Designing a nanobody against adenylyl-sulfate kinase

A polar protein surface is already well served by water, so a binder must replace the hydrogen bonds it displaces while finding some nonpolar surface to bury. This site on bacterial adenylyl-sulfate kinase posed that problem, mixing charged and amide side chains with some hydrophobic ones across helices and loops. All structures and binding changes here were computed, and none was measured in the laboratory.

Target sequence: MSAQEGFALWLTGIPASGKSSITRELVKQLHARHVSVVVLESDEMRKILTPAPTYSDEERSQFYRALVLIGALIIRNGVNVIFDATANKRAYRDQARQTINKFVEAYVICPQDICIQRDPKGIYAQAALKIATNVPGSQAAYEPPVNPELTLDGQALPSLEAARIVDNLKQLLYI

Starting nanobody: QVQLVESGGGLVQPGRSLRLSCAASGYTFSLRSMAWYRQAPGKQRELVASITKKSTPNYADSVKGRFTISRDNGKNTVYLQMNSLKPEDTAVYYCNVAGTDYWGQGTQVTVSS

This is the structural model for those sequences.
Amino acid sequence: MSAQEGFALWLTGIPASGKSSITRELVKQLHARHVSVVVLESDEMRKILTPAPTYSDEERSQFYRALVLIGALIIRNGVNVIFDATANKRAYRDQARQTINKFVEAYVICPQDICIQRDPKGIYAQAALKIATNVPGSQAAYEPPVNPELTLDGQALPSLEAARIVDNLKQLLYI
Amino acid sequence: QVQLVESGGGLVQPGRSLRLSCAASGYTFSLRSMAWYRQAPGKQRELVASITKKSTPNYADSVKGRFTISRDNGKNTVYLQMNSLKPEDTAVYYCNVAGTDYWGQGTQVTVSS
């Protein structure tokens, strides 16, 4: 039984900014170093927690409170967590920072026009047609972190950006 | 705008003590981990000590038992108590918001007879 709590890394950025690609590379690099992590990805978690989503402010607030609680429980048991989630309001991410002792926020920067061109899940195209008015990033404003630990380039190679995260975690002595 | 201002450096004889202070502003100090780094001439900057927002400290092996990091959230200040100083501790000491590129300008500590 671990005597020491794990760390949390929050990857934030607008949809299609490259968060998931960086997360996949980061998991590979951490596993190569024998670092156990659990990824809490918001789209997958919504399938269970809010299967008929309204995307109202109240629903989002409840969802992120639940997500943070789940992450904190994992961390208190000595397992590290990656939050792969836009979480459009700063307050949602700040709740995790307030709750979790070893917390890193990484802001994945990608110009919106590039993200719209990428649009791998069709999120921006659907928002442009106003069919999906409750889609984050198309209707609800995204609030960037004010003082993130890291800023990452969503247009760079995901493996290089993941290596920057690994280096940051090493400098903090979280790994 | 994040500002970190270190103070308390100086010239001291081996075996003596110094206390460094870092006054912080421009962010929510109580929600951030803080660190002290040092850089000796011709060497890379190295971690000396860090302290979490819940006041859990961590130390480089070279300073364990001699240095104590602490924080006062009411004064937005982080401290480094440096006891039993050695010539090897001579460096510029920097305050840092842990994990970020926010650094102070540094304060010189010189340990010499």

Numbering runs sequentially along each chain rather than by an antibody scheme, and substitutions always refer to the binder. At the start, binder Leu31 and Arg32 in CDR1 met target Gln98 and Arg97, with Arg32 also reaching target Asn147 and Glu149. CDR2 gathered around target Asn101, and CDR3 lay along target Asn147, Glu149 and Asn168. Each candidate was made from the running best, initially this starting design.

1. Variant N58K/G99L, assessed against the target, showed a predicted loss in affinity. In CDR2, Lys58 added a hydrogen bond to the backbone of target Leu173 but brought its charge near target Lys102. In CDR3, Leu99 touched target Val104, Glu149, Asn168 and Leu172, while the backbone hydrogen bond from Gly99 to target Asn168 disappeared. Either repulsion or the missing bond could have outweighed the added contact.

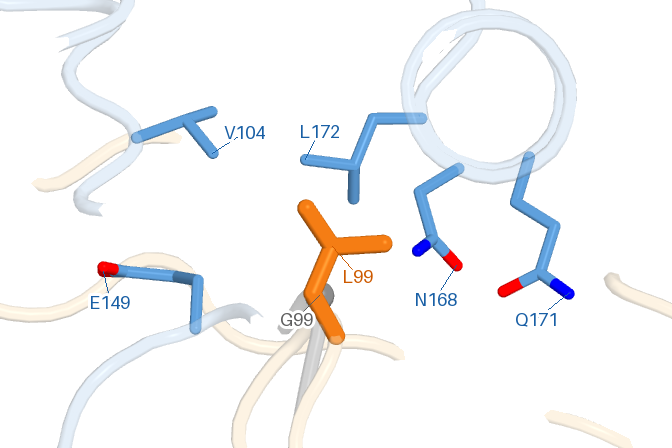
G99L beside target Val104, Glu149, Asn168 and Leu172, with the old side chain gray, the new one orange and target residues blue. Throughout, dashed lines are the polar contacts of just the one model drawn; the text counts only contacts that most of the models share.

2. There was reason to expect that N58V made binding neither stronger nor weaker. Valine rested against target Leu173 as asparagine had, so a more hydrophobic partner for that leucine apparently offered little. The starting design was kept.

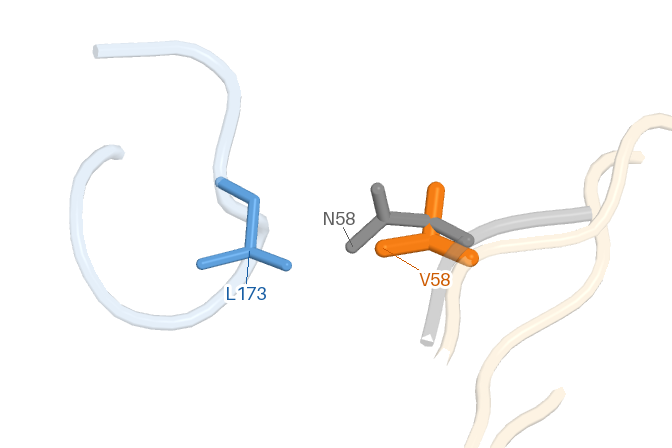
N58V beside target Leu173.

3. If tested, R32Y/K53N was predicted to come out far behind the running best. The variant could not be placed reliably on the target. It gave up both Arg32, with its salt bridge to target Glu149, and Lys53, which had hydrogen-bonded to the backbone of target Arg97 and Ile100. The cost could not be divided between them.

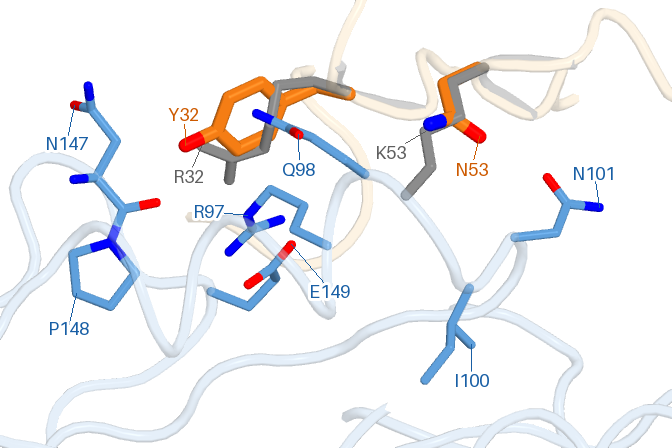
R32Y/K53N laid onto the earlier design's pose, near target Arg97, Ile100, Asn147 and Glu149.

4. Computed binding placed K54F/D101N level with the running best. Phe54 in CDR2 leaned on target Asn101 just as lysine had, suggesting that this contact needed no positive charge. The binder's own residue 101, in CDR3, had no lasting contact with the target as either aspartate or asparagine. Neither substitution was retained.

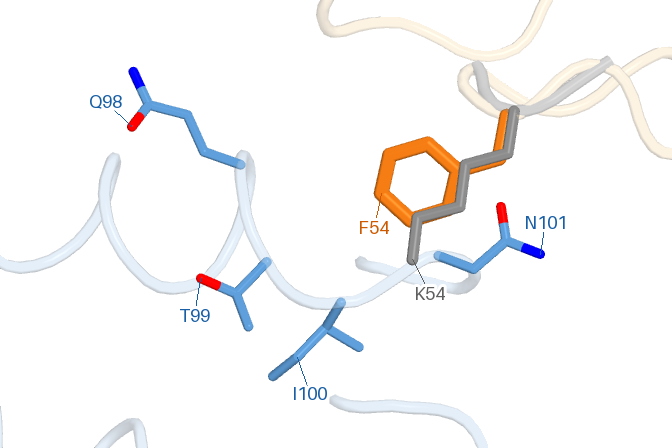
K54F near target Gln98, Thr99, Ile100 and Asn101.

5. According to the structural model, T100Y/Y102T decreased binding. In CDR3, Thr100 had sat against target Glu149, whereas the bulkier Tyr100 only grazed target Asn147, Pro148 and Glu149. Thr102 lost both the hydrogen bond and the packing that tyrosine had made with target Asn147. Moving the aromatic ring along the loop seemed not to replace its original role.

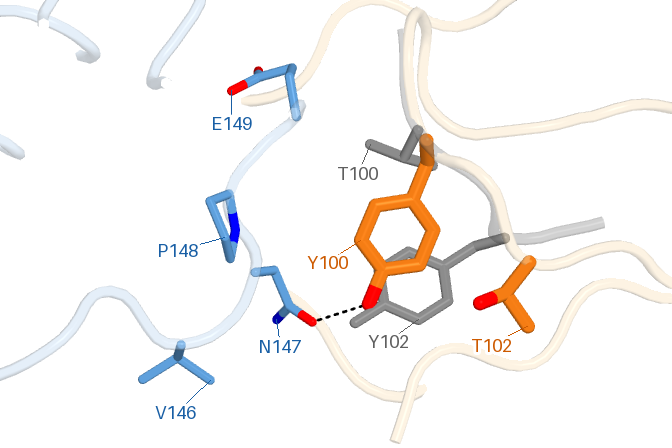
T100Y/Y102T near target Val146, Asn147, Pro148 and Glu149.

6. For R32Q/T100H, predicted binding was weaker than that of the running best. Gln32 replaced a like-charge encounter with target Arg97 by a hydrogen bond, but surrendered the salt bridge to target Glu149 and the contacts with target Asn147. His100 picked up a bond to that asparagine's backbone and lay along target residues 147 to 149, evidently without making the pair a profitable exchange.

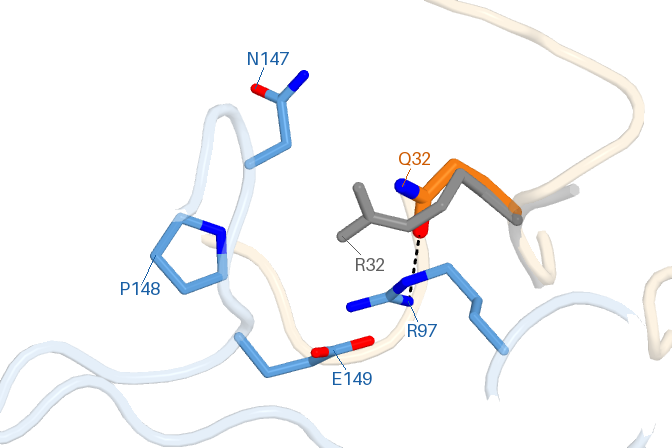
R32Q near target Arg97, Asn147 and Glu149.

7. Variant K54L/Y102R gave a computed loss in affinity. Leu54 preserved the contact with target Asn101. Arg102 still hydrogen-bonded to target Asn147 but no longer lay against it as the tyrosine ring had. That lost packing was the likelier cause, although neither substitution was examined alone.

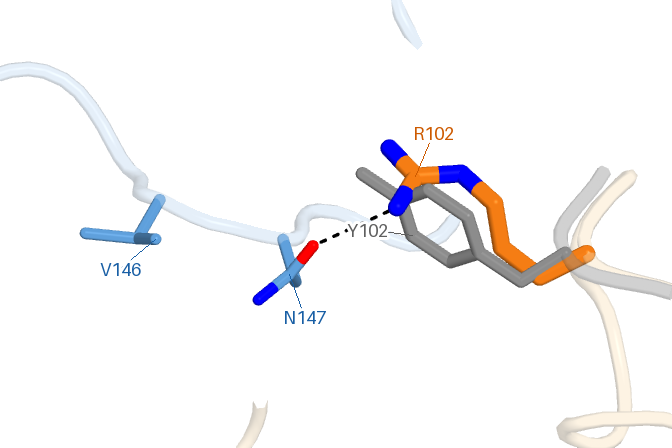
Y102R beside target Val146 and Asn147.

8. L31I/K54R was expected to leave binding about as strong as before. Ile31 touched target Arg97 where leucine had touched target Gln98. Arg54 stayed against target Asn101 and added a salt bridge to target Glu5 and a hydrogen bond to the backbone of target Thr99. The contacts did not explain why these additions brought no net gain, and the starting design remained the running best.

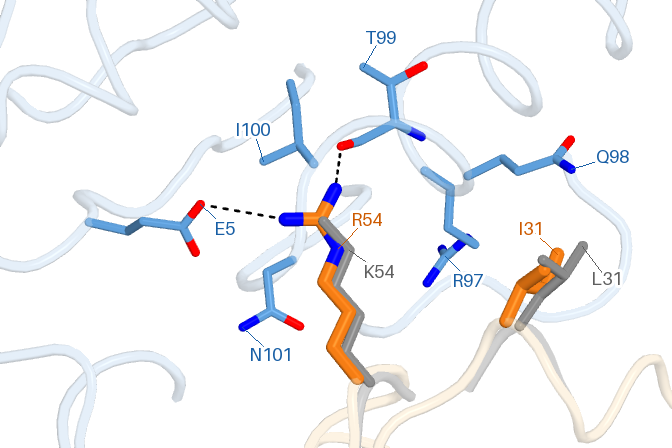
L31I/K54R near target Glu5, Arg97, Gln98, Thr99 and Asn101.

9. In a test, R32K/G99R would be expected to fall far behind the running best. No dependable binding arrangement emerged. Lysine kept the charge at position 32 but lacked arginine's flat, multiply hydrogen-bonding end, while Arg99 put a long side chain where glycine's backbone had approached target Asn168. Either could have disrupted the fit.

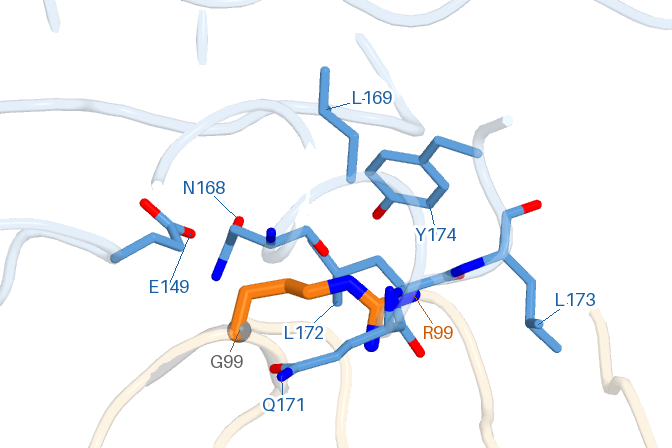
G99R laid onto the earlier design's pose, near target Glu149, Asn168, Gln171 and Leu172.

10. The prediction for L31W placed it above the running best. Leucine had contacted only target Gln98, whereas tryptophan spread across target Asp94, Arg97 and Gln98. Its broad ring probably suited this helix face because even polar side chains offer methylene groups and flat surfaces to cover. The gain belonged to this single substitution, and the variant became the running best.

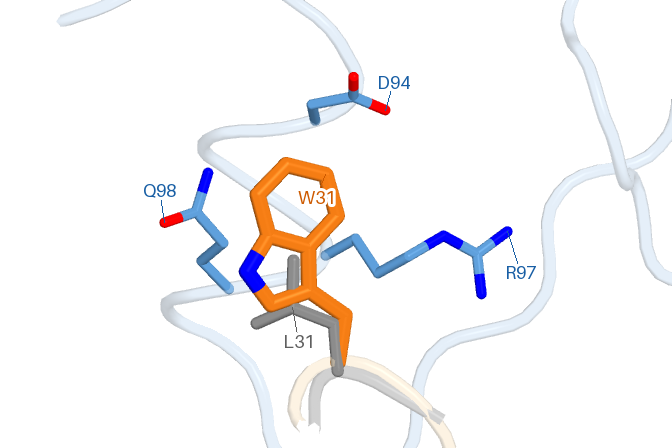
L31W against target Asp94, Arg97 and Gln98.

11. In the model, R32Q/Y102F greatly decreased binding. Gln32 again bonded to target Arg97 while losing arginine's links to target Glu149 and the Asn147 backbone. Phe102 kept its ring against target Asn147 but, lacking a hydroxyl, made no hydrogen bond. Stripping both bonds from that asparagine plausibly contributed to the large drop.

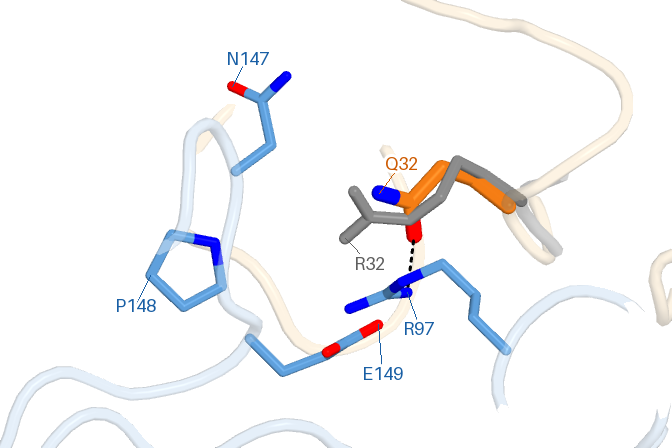
R32Q near target Arg97, Asn147, Pro148 and Glu149.

12. With G99L alone, modelled binding was weaker than that of the running best. This time the backbone bond to target Asn168 survived, and leucine added contacts with target Glu149, Asn168 and Leu172. Elsewhere, binder Leu47 left target Leu173, and binder Lys53 stopped resting on target Asn101. As in candidate 1, binder Lys54, Thr56 and Ala98 gained contacts, suggesting that the added bulk shifted the nanobody into a less favorable position.

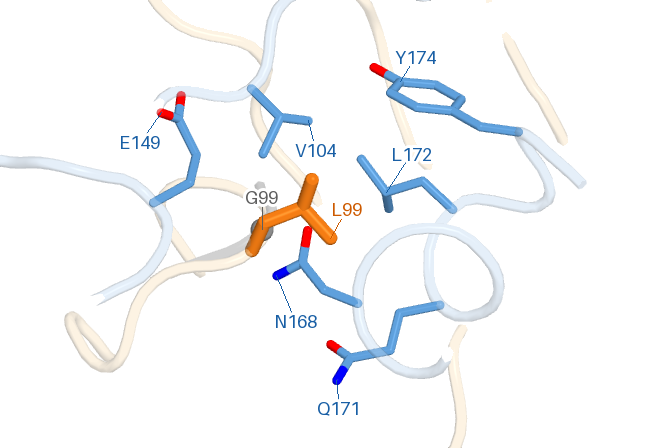
G99L near target Glu149, Asn168, Gln171 and Leu172.

13. Variant R32D/K54H showed a large predicted loss in affinity. Its position on the target was too uncertain for contacts to be read. Aspartate might have complemented target Arg97, but it was short and put negative charge where arginine had paired with target Glu149. His54 replaced a lysine beside target Asn101, and its share was unknown.

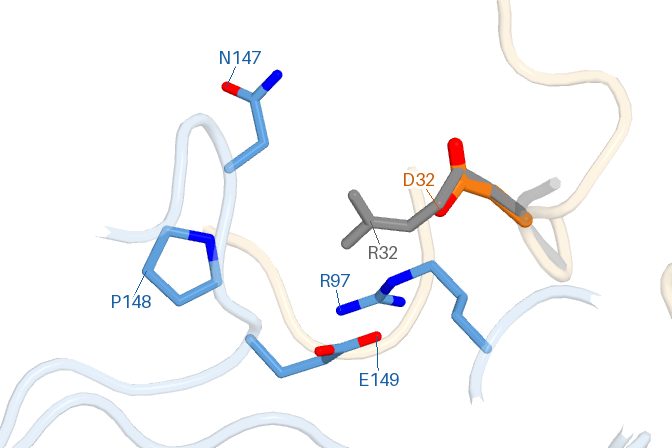
R32D laid onto the earlier design's pose, near target Arg97, Asn147 and Glu149.

14. There were computational grounds to expect that R32Y/D101N made binding stronger. Tyr32 lay against target Arg97 and Asn147 and kept the hydrogen bond to the latter's backbone. The salt bridge to target Glu149 went, but so did the repulsion from target Arg97. Binder Asn101 made no lasting contact, so tyrosine was the likelier, though unproven, source of the gain. This cast suspicion on K53N in candidate 3, although that variant also lacked Trp31 and D101N. Both substitutions were carried forward.

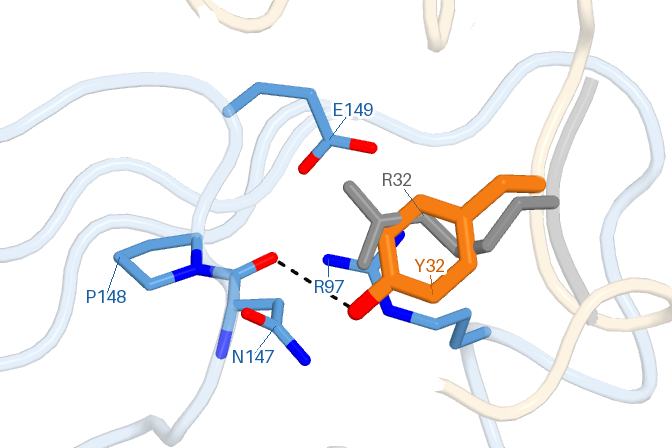
R32Y near target Arg97, Asn147 and Glu149.

15. Put to a test, Y27F/Y32N should, by prediction, trail the running best by a wide margin. The model found no trustworthy placement for it. Tyr27 in CDR1 had only brushed target Asn147, whereas Tyr32 had spanned target Arg97 and Asn147. Shortening residue 32 therefore seemed the more serious change, though Phe27 could not be cleared.

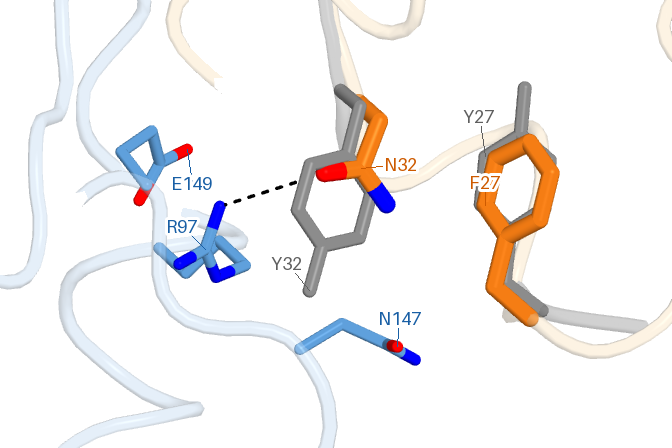
Y27F/Y32N near target Arg97, Asn147 and Glu149.

16. Modelling ranked T52D/K54R above the running best. Asp52 preserved threonine's hydrogen bond and packing with target Asn101, and a carboxylate may be the better acceptor for that amide. Arg54 formed a salt bridge to target Glu5, though lysine's hydrogen bonds to target Thr99 and Asn101 were lost. Binder Lys53 gained a bond to the target Asn101 backbone, while binder Leu47 and Asn58 left target Leu173. Since K54R had brought no net gain in candidate 8, the salt bridge alone was an incomplete explanation. The pair entered the running best.

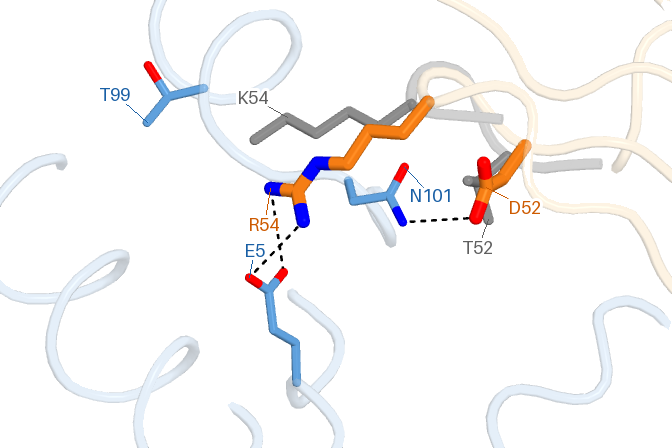
T52D/K54R near target Glu5, Thr99 and Asn101.

17. The model indicated that Y32T/T100S sharply decreased binding. It could not settle on a bound arrangement. Threonine was probably too short to span target Arg97 and Asn147 as tyrosine had, and Ser100 removed a methyl group from the residue touching target Glu149. Their separate effects were unresolved.

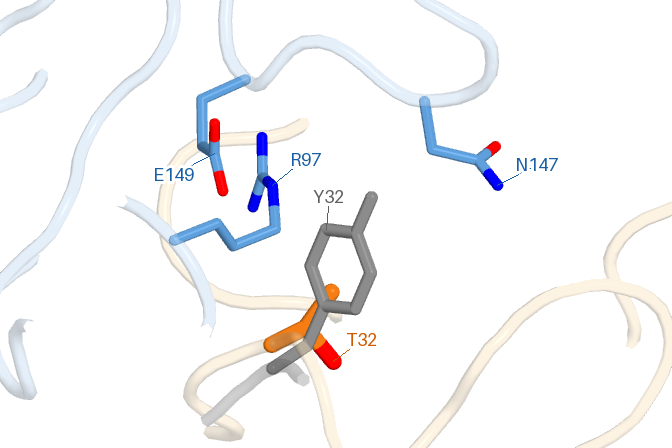
Y32T near target Arg97, Asn147 and Glu149.

18. For G99E/Y102A, computed binding was much weaker than that of the running best. No credible placement was obtained. Glu99 introduced bulk and negative charge near target Glu149, while Ala102 removed the ring and hydroxyl that had engaged target Asn147. Both were plausible liabilities, and neither was retained.

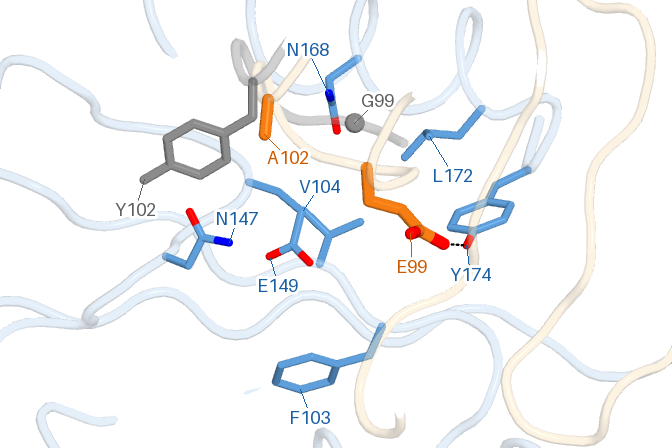
G99E/Y102A near target Asn147, Glu149, Asn168 and Leu172.

The best design overall was candidate 16, carrying L31W/R32Y/T52D/K54R/D101N. It was predicted to bind far better than the start, with a confidently modelled interface that also included a hydrogen bond from binder framework Tyr37 to target Gln171.

Final nanobody: QVQLVESGGGLVQPGRSLRLSCAASGYTFSWYSMAWYRQAPGKQRELVASIDKRSTPNYADSVKGRFTISRDNGKNTVYLQMNSLKPEDTAVYYCNVAGTNYWGQGTQVTVSS

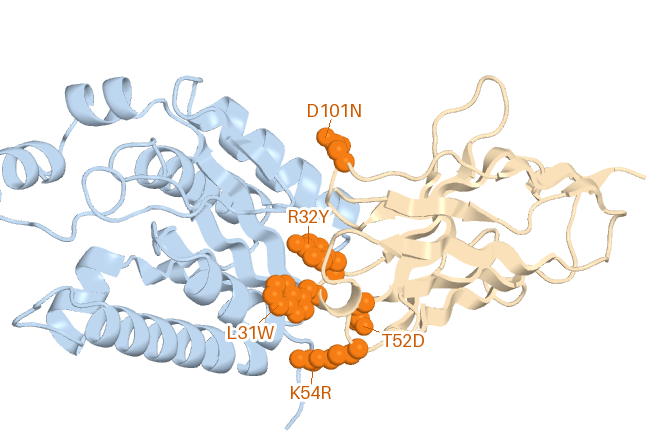
The final complex, with the target pale blue, the binder pale orange and side chains that differ from the start as orange spheres.

For this target, the predictions favored broad aromatic side chains in CDR1: tryptophan at 31 over target Asp94, Arg97 and Gln98, and tyrosine at 32 between target Arg97 and Asn147. In CDR2 they favored polar partners around target Asn101, with Asp52 bonding to it, Lys53 engaging the nearby backbone and Arg54 reaching target Glu5. Position 54 appeared fairly tolerant, and contact with target Leu173 seemed dispensable. In CDR3 they favored keeping Gly99 against target Asn168, Thr100 against target Glu149, and Tyr102 supplying both ring and hydroxyl to target Asn147.

The predictions argued against bulk at binder position 99, short side chains at 32, and replacing Lys53 or Tyr102, although only the first was supported by a substitution made alone. They favored covering this polar surface while keeping target Asn101 and Asn147 hydrogen-bonded, and extra contacts by themselves were no guarantee of stronger predicted binding.